# Substitutions in a nanobody against dodecin

The target was dodecin from Clostridia.

Target sequence: MDIEKHLIITGTSETSWKDAITKTITEASKTIDYISGIKILEQRAKIDGNKISEYFVDLDLTFLIDLNRKDDK

Starting nanobody, numbered sequentially along the chain: QLQLVESGGGLVQAGGSMRLSCAASGSISDYLMGWHRQAPGKQRELVAAISGTVLIQDDSVKGRFTISRDNTKNTVYLQMNSLKVEDTAVYYCARIPSIFWLEDNYWGQGTQVTVSS

Co-folded model of the target and the binder:
């Protein structure tokens, strides 16, 4: 274990940037075992009728890889 | 047994567009689904993936390719625009249990995309 990897992920929410981040981490955890951190790269919003209609985040998601699986000895 | 069947590949001129489809024999709504490609002499690489409202996309295709899905038809799509000769590859649909471990993926048979200059 102990190799750090990064993945760029985009997530959305109709509620807030915090909700977009939380939902993205939850969804990513289904295919990534050891998420250890995030870096927010960009926050964007779509404006409709003078109100924010959708929130977007681009995240640099950090996770750890267990090399013991790869090194099946 | 999950079956994934790709369609829509073929020959296209550089600058052109093409849409790939992947029909799954079962539900895809709870899974990370994606497209990988393998050019001659190269390793298979992730192009784009989608799960819920979350999108993963390789930087080399950002702004040109769009992944989408229709859960009611159990189908994943890859819209490819502004195609370049270097996009020439066999494109594989996948259900992806783990983003890092490619050997765990459920793969389709692949569809050839050839971009001519």
């Amino acid at each position: 274990m102990d190799i750090e990897k990064h993945l760029i992920i985009t997530g959305t929410s109709e509620t807030s940037w915090k909700d977009a981040i939380t939902k993205t981490i939850t969804e990513a955890s289904k295919t990534i075992d050891y998420i250890s951190g995030i870096k927010i790269l960009e926050q964007r919003a779509k404006i409709d009728g003078n109100k924010i209609s959708e929130y977007f985040v681009d995240l640099d998601l950090t996770f750890l890889i267990d090399l013991n699986r790869k090194d099946d000895k | 047994q999950l079956q994934l069947v790709e369609s829509g590949g073929g020959l296209v001129q550089a600058g052109g567009s093409m849409r790939l489809s992947c029909a799954a024999s079962g539900s895809i709504s709870d899974y990370l689904m994606g497209w990988h490609r393998q050019a001659p002499g190269k390793q298979r690489e992730l192009v784009a993936a989608i799960s819920g409202t979350v999108l993963i996309q390789d930087d080399s295709v950002k702004g040109r390719f769009t992944i989408s899905r229709d859960n009611t038809k159990n189908t994943v799509y890859l819209q490819m625009n502004s195609l370049k000769v270097e996009d020439t590859a066999v494109y594989y649909c996948a259900r992806i249990p783990s983003i890092f471990w490619l050997e765990d993926n459920y793969w389709g048979q692949g569809t050839q995309v050839t971009v001519s200059s």

All structures and effects on binding described here were computed predictions, not measurements.

## 1. D to E at position 104

Introduced into the starting binder, D to E at position 104 was a large setback for predicted binding. In CDR3, D104 had no steady target contact, yet the variant could not be placed reliably on the target. Glutamate keeps the charge and adds only a methylene, and the contacts did not explain the loss.

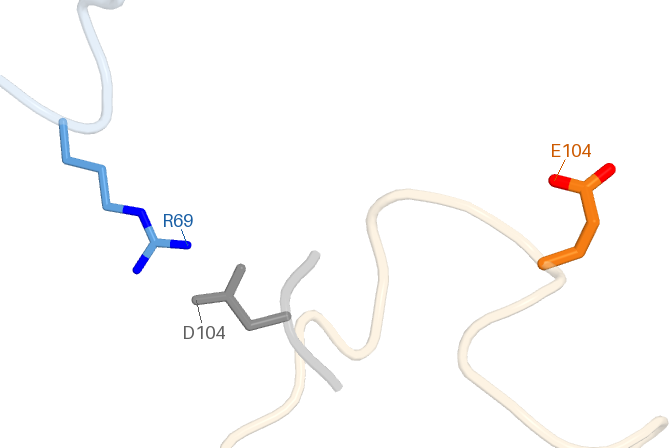
D to E at position 104, with the old side chain gray, the new one orange and target R69 blue. Throughout, dashed lines are the polar contacts of just the one model drawn; a bond that most other predictions lack is treated as absent in the text.

## 2. D to G at position 30

Carrying D to G at position 30, the binder formed a far weaker predicted interaction than the current lead, still the starting design. D30 in CDR1 had only grazed target K30, but glycine left no dependable binding pose, perhaps because it loosened the loop.

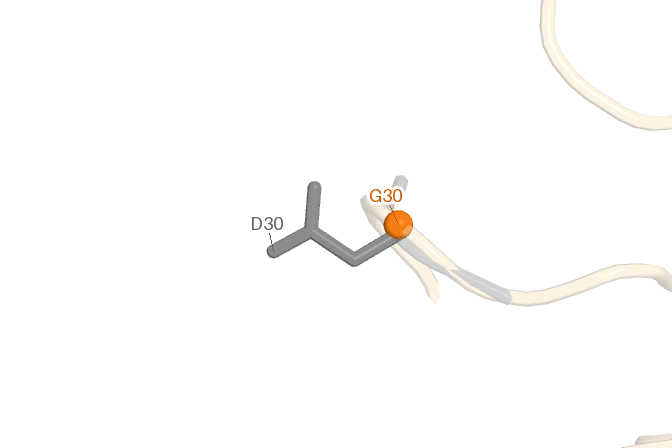
D to G at position 30, with no target residue near enough to draw.

## 3. L to R at position 32

The change from L to R at position 32 hurt predicted binding badly. L32 in CDR1 had rested against target T31, whereas the arginine design had no clear placement. A long, charged side chain probably fitted poorly against this helical residue.

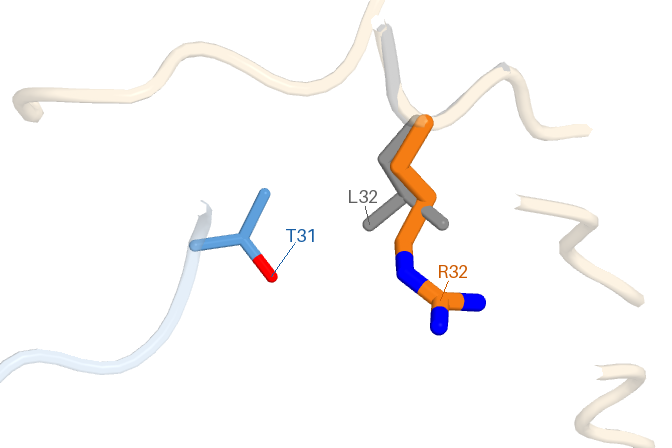
L to R at position 32, beside target T31.

## 4. S to G at position 98

With S to G at position 98, the complex was predicted to hold far less tightly than the current lead's. S98 in CDR3 had merely brushed target T31, yet the pose became uncertain with glycine. Added loop flexibility was a possible cause.

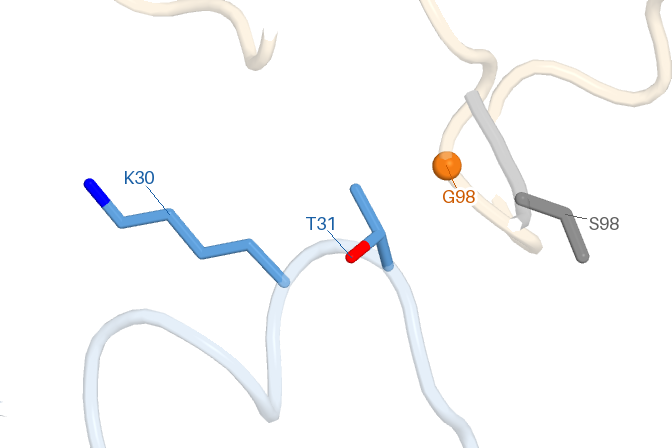
S to G at position 98, with target K30 and T31.

## 5. W to R at position 101

In this binder, W to R at position 101 was a setback for computed binding. W101 in CDR3 had lain against target I65 and K70, and arginine gave no reliable pose. In this sequence context, the ring's packing apparently went unreplaced.

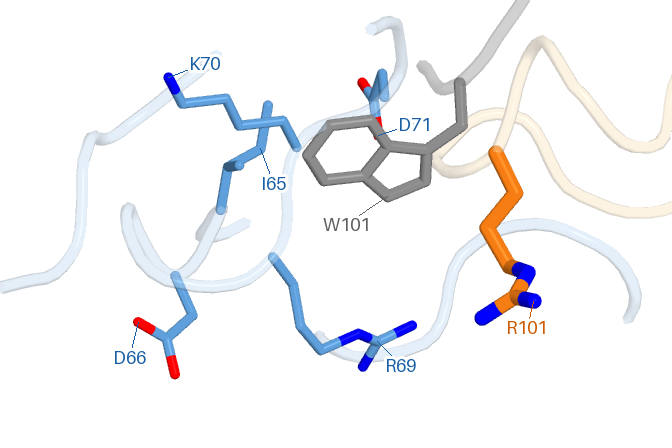
W to R at position 101, with target I65, D66 and K70.

## 6. W to N at position 101

With W to N at position 101, the binder's modelled interaction was weaker than the current lead's. No convincing pose emerged, and small, polar asparagine presumably could not cover target I65 and K70 as tryptophan had.

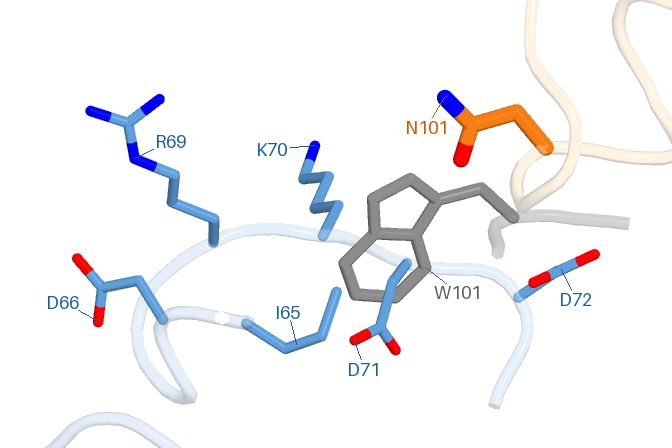
W to N at position 101, with target I65, K70 and D72.

## 7. F to Q at position 100

The substitution of F to Q at position 100 greatly helped predicted binding. F100 in CDR3 had packed against target I65. Glutamine kept that contact, added target I32, D33 and F63, and hydrogen-bonded to the D33 backbone, which a phenyl ring cannot do. Elsewhere, binder Q57 gained packing and a backbone hydrogen bond with target I8. The neutral amide seemed to suit this partly polar surface, and the design became the current lead.

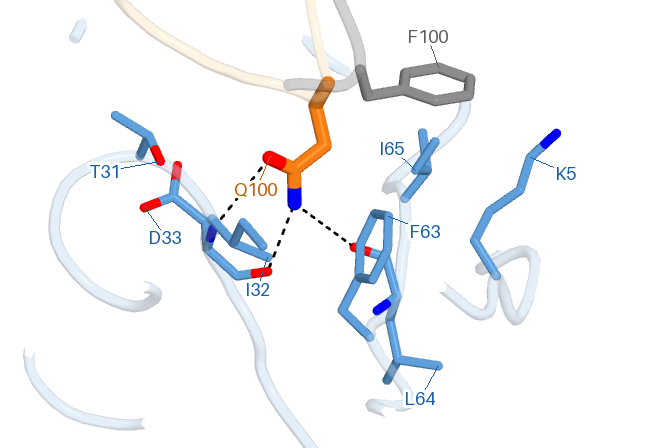
F to Q at position 100, with target I32, D33, F63 and I65.

## 8. D to Y at position 104

The complex with D to Y at position 104 was expected to hold far less tightly than the current lead's. In that lead, binder D104 formed a salt bridge with target R69. Uncharged tyrosine could not supply one, which may have contributed to the lack of a settled pose.

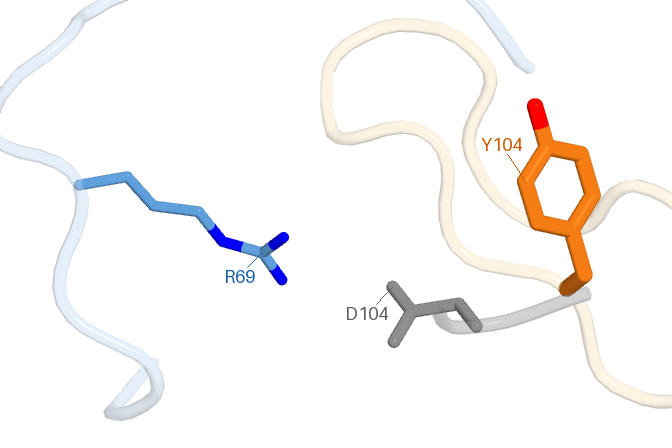
D to Y at position 104, with target R69.

## 9. S to T at position 51

Introduced into the current lead, S to T at position 51 was a large setback for predicted binding. Both side chains at this CDR2 position touched target E27 and hydrogen-bonded to it, so the contacts did not explain the cost of the extra methyl group.

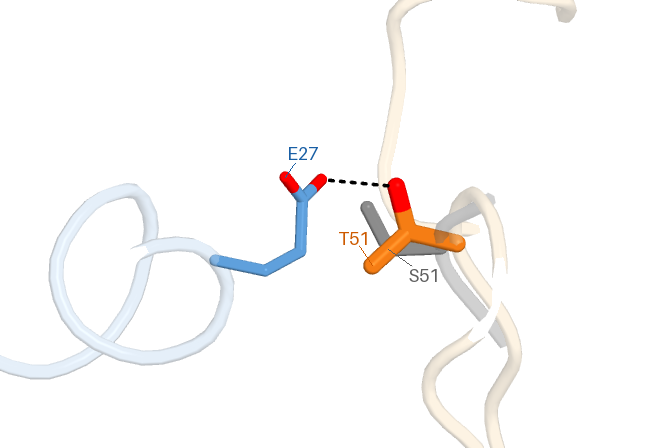
S to T at position 51, beside target E27.

## 10. Q to R at position 100

Carrying Q to R at position 100, the binder formed a much weaker computed interaction than the current lead. Arginine hydrogen-bonded to the backbone of target D66, but gave up glutamine's bond to target D33 and its surrounding packing. It was probably too long to settle into the same spot.

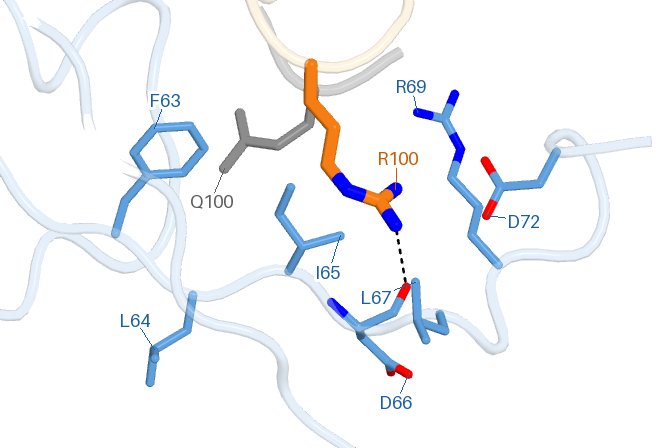
Q to R at position 100, with target F63, I65 and D66.

## 11. V to H at position 54

Changing V to H at position 54 severely hurt modelled binding. V54 in CDR2 had nestled against T24 and E27 on the target helix, while histidine left the placement uncertain. The site appeared to prefer a compact, nonpolar side chain to a polar ring.

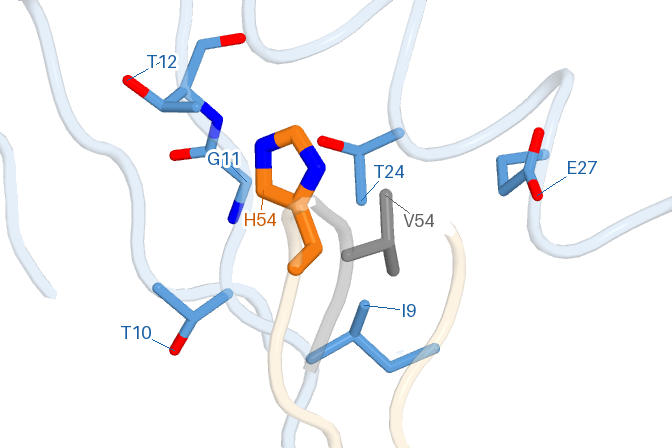
V to H at position 54, with target I9, T24 and E27.

## 12. V to N at position 54 and I to M at position 56

The design with V to N at position 54 and I to M at position 56 was predicted to bind far less tightly than the current lead. V54 had contacted target T24 and E27, and I56 target L7 and I9. With both branched hydrophobic residues replaced, no reliable pose remained, but either substitution could have been responsible.

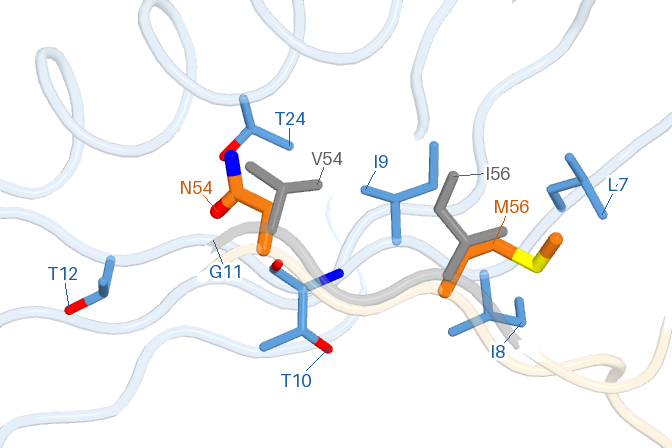
V to N at position 54 and I to M at position 56, with target L7, I9 and T24.

## 13. L to T at position 32

Introduced into this binder, L to T at position 32 improved predicted binding. Threonine sat against target T31 as leucine had, and binder framework residue L46 gained contact with target L7. The smaller side chain may have let the nanobody seat more closely. This design, retaining Q100, became the current lead.

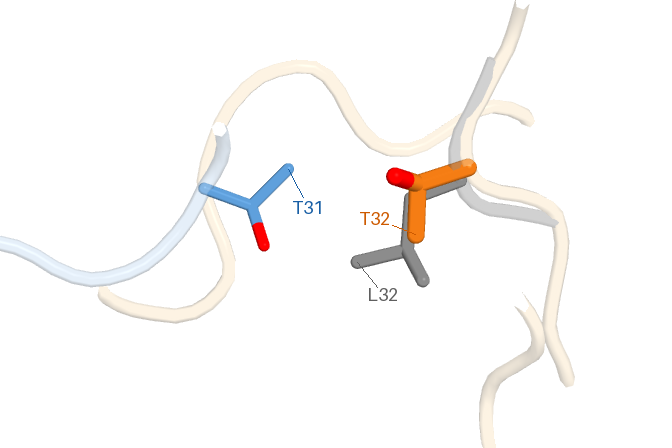
L to T at position 32, beside target T31.

## 14. D to Y at position 104

Carrying D to Y at position 104 alongside its T32, the binder formed a far weaker predicted interaction than the current lead. Here neither residue at 104 touched the target steadily, so a salt bridge alone could not explain the preference for aspartate. Binder L46 lost target L7, and binder Q100 lost target I32 while gaining a backbone hydrogen bond with target T31. These shifts suggested an indirect effect through CDR3 shape.

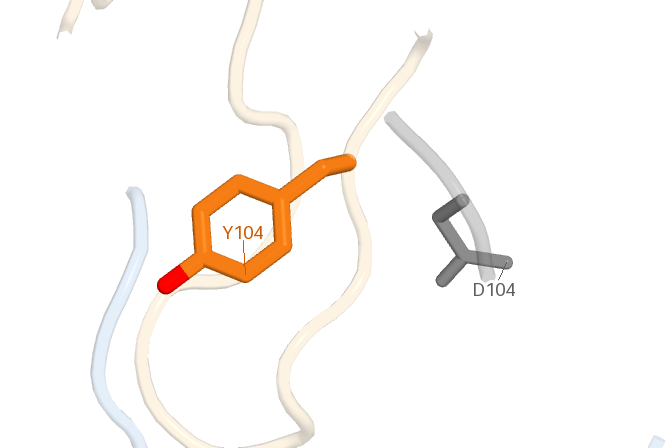
D to Y at position 104, with no target residue near enough to draw.

## 15. P to V at position 97 and W to R at position 101

Together, P to V at position 97 and W to R at position 101 helped predicted binding. Valine, like proline, only skimmed target K30 and T31. Arginine exchanged tryptophan's packing against target I65 and D72 for a salt bridge with target D33. Binder I96 gained contact with target T31, while binder Q100 lost target I32.

Arginine alone had hurt in design 5, so its value probably depended on V97 or the earlier substitutions. Neither member of the pair could be credited separately, and both were carried into the new current lead.

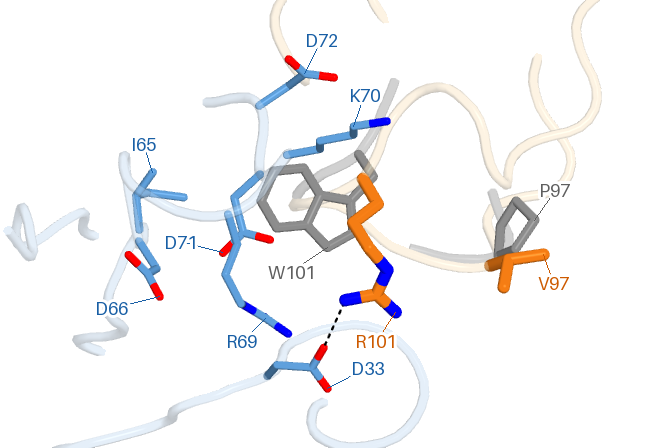
P to V at position 97 and W to R at position 101, with target D33, I65 and D72.

## 16. G to N at position 52

The complex with G to N at position 52 was modelled as less tight than the current lead's. G52 in CDR2 had lightly touched target E27, whereas asparagine made no lasting contact, although binder V54 gained target I9. The loop may have needed glycine's backbone freedom.

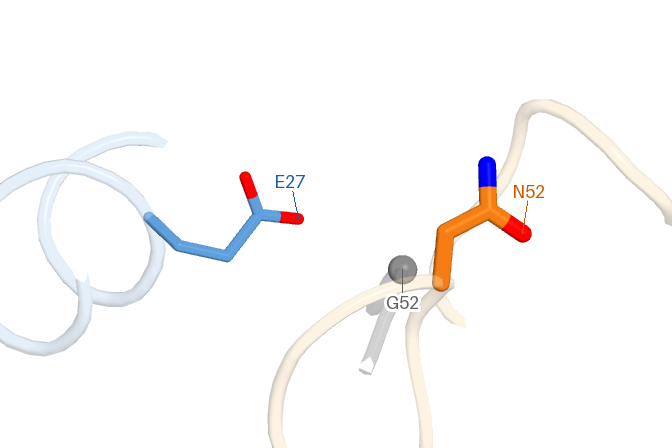
G to N at position 52, with target E27.

## 17. T to K at position 53 and I to E at position 56

Introduced together, T to K at position 53 and I to E at position 56 were a major setback for predicted binding. T53 had scarcely reached target T10 and T12, while I56 had lain against target L7 and I9. The design had no trustworthy pose. Placing a charge against that hydrophobic pair was a plausible cause, though it was not tested alone.

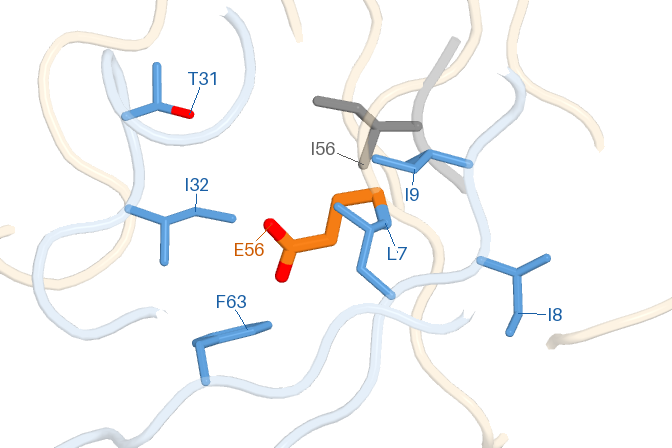
I to E at position 56, with target L7, I8 and I9.

## 18. L to Y at position 55

Carrying L to Y at position 55, the binder formed a predicted interaction that roughly matched the current lead's. Both residues made a main-chain hydrogen bond with T10 on the target strand, which probably explained why the side chain mattered little. The lead kept L55.

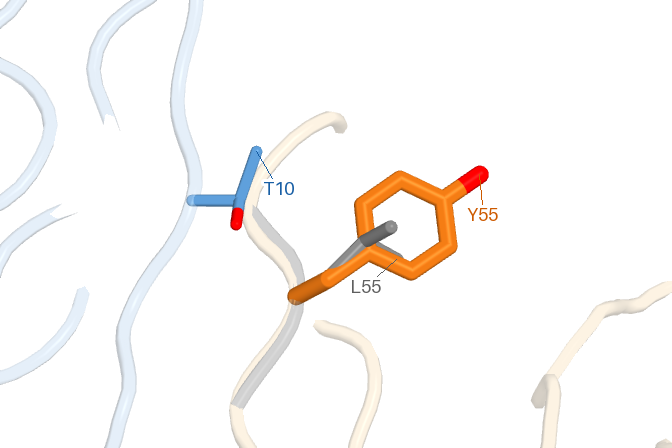
L to Y at position 55, beside target T10.

## 19. V to P at position 54

The change from V to P at position 54 sharply hurt computed binding. Proline lost valine's packing against target T24 and E27 and only grazed target I9 and T10. Binder Q57 and Q100 also lost packing with target I8 and I65, respectively. Although nonpolar, proline restricts the backbone and may have distorted CDR2.

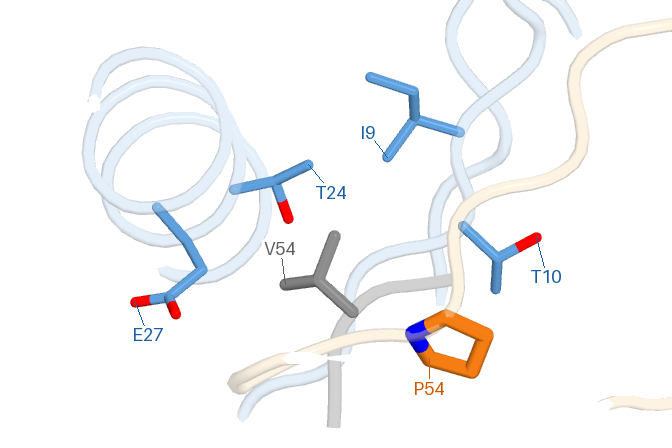
V to P at position 54, with target I9, T10, T24 and E27.

## What the predictions favored

Design 15 was the best overall and was predicted to bind far better than the start. It carried T32, V97, Q100 and R101.

Final sequence: QLQLVESGGGLVQAGGSMRLSCAASGSISDYTMGWHRQAPGKQRELVAAISGTVLIQDDSVKGRFTISRDNTKNTVYLQMNSLKVEDTAVYYCARIVSIQRLEDNYWGQGTQVTVSS

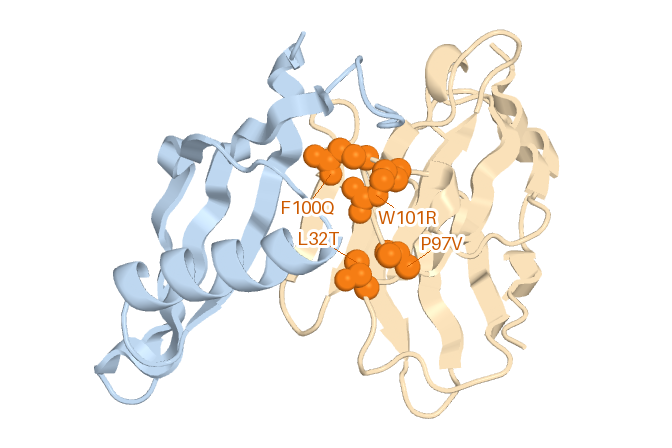
The final complex, with the target pale blue, the binder pale orange and side chains that differ from the start as orange spheres.

The predictions favored a CDR2 that paired with the target strand, with binder L55 and Q57 making backbone hydrogen bonds to target T10 and I8. Position 55 also accepted tyrosine. Branched hydrophobic residues worked best on either side of it: V54 against the target helix and I56 against target L7 and I9. Near target E27, small residues were preferred, namely hydrogen-bonding S51 and G52.

In CDR3, binder I99 made a backbone hydrogen bond to target T31, and the neutral amide of Q100 combined hydrogen bonding with packing against target F63 and I65. Positively charged R101 paired with target D33, but was favored only in the design that also carried T32, V97 and Q100. In CDR1, compact T32 suited target T31.

The predictions disfavored arginine at binder positions 32 and 100, glycine at 30 and 98, larger residues at 51 and 52, and histidine or proline at 54. They also favored keeping binder D104, even where it made no steady contact with the target.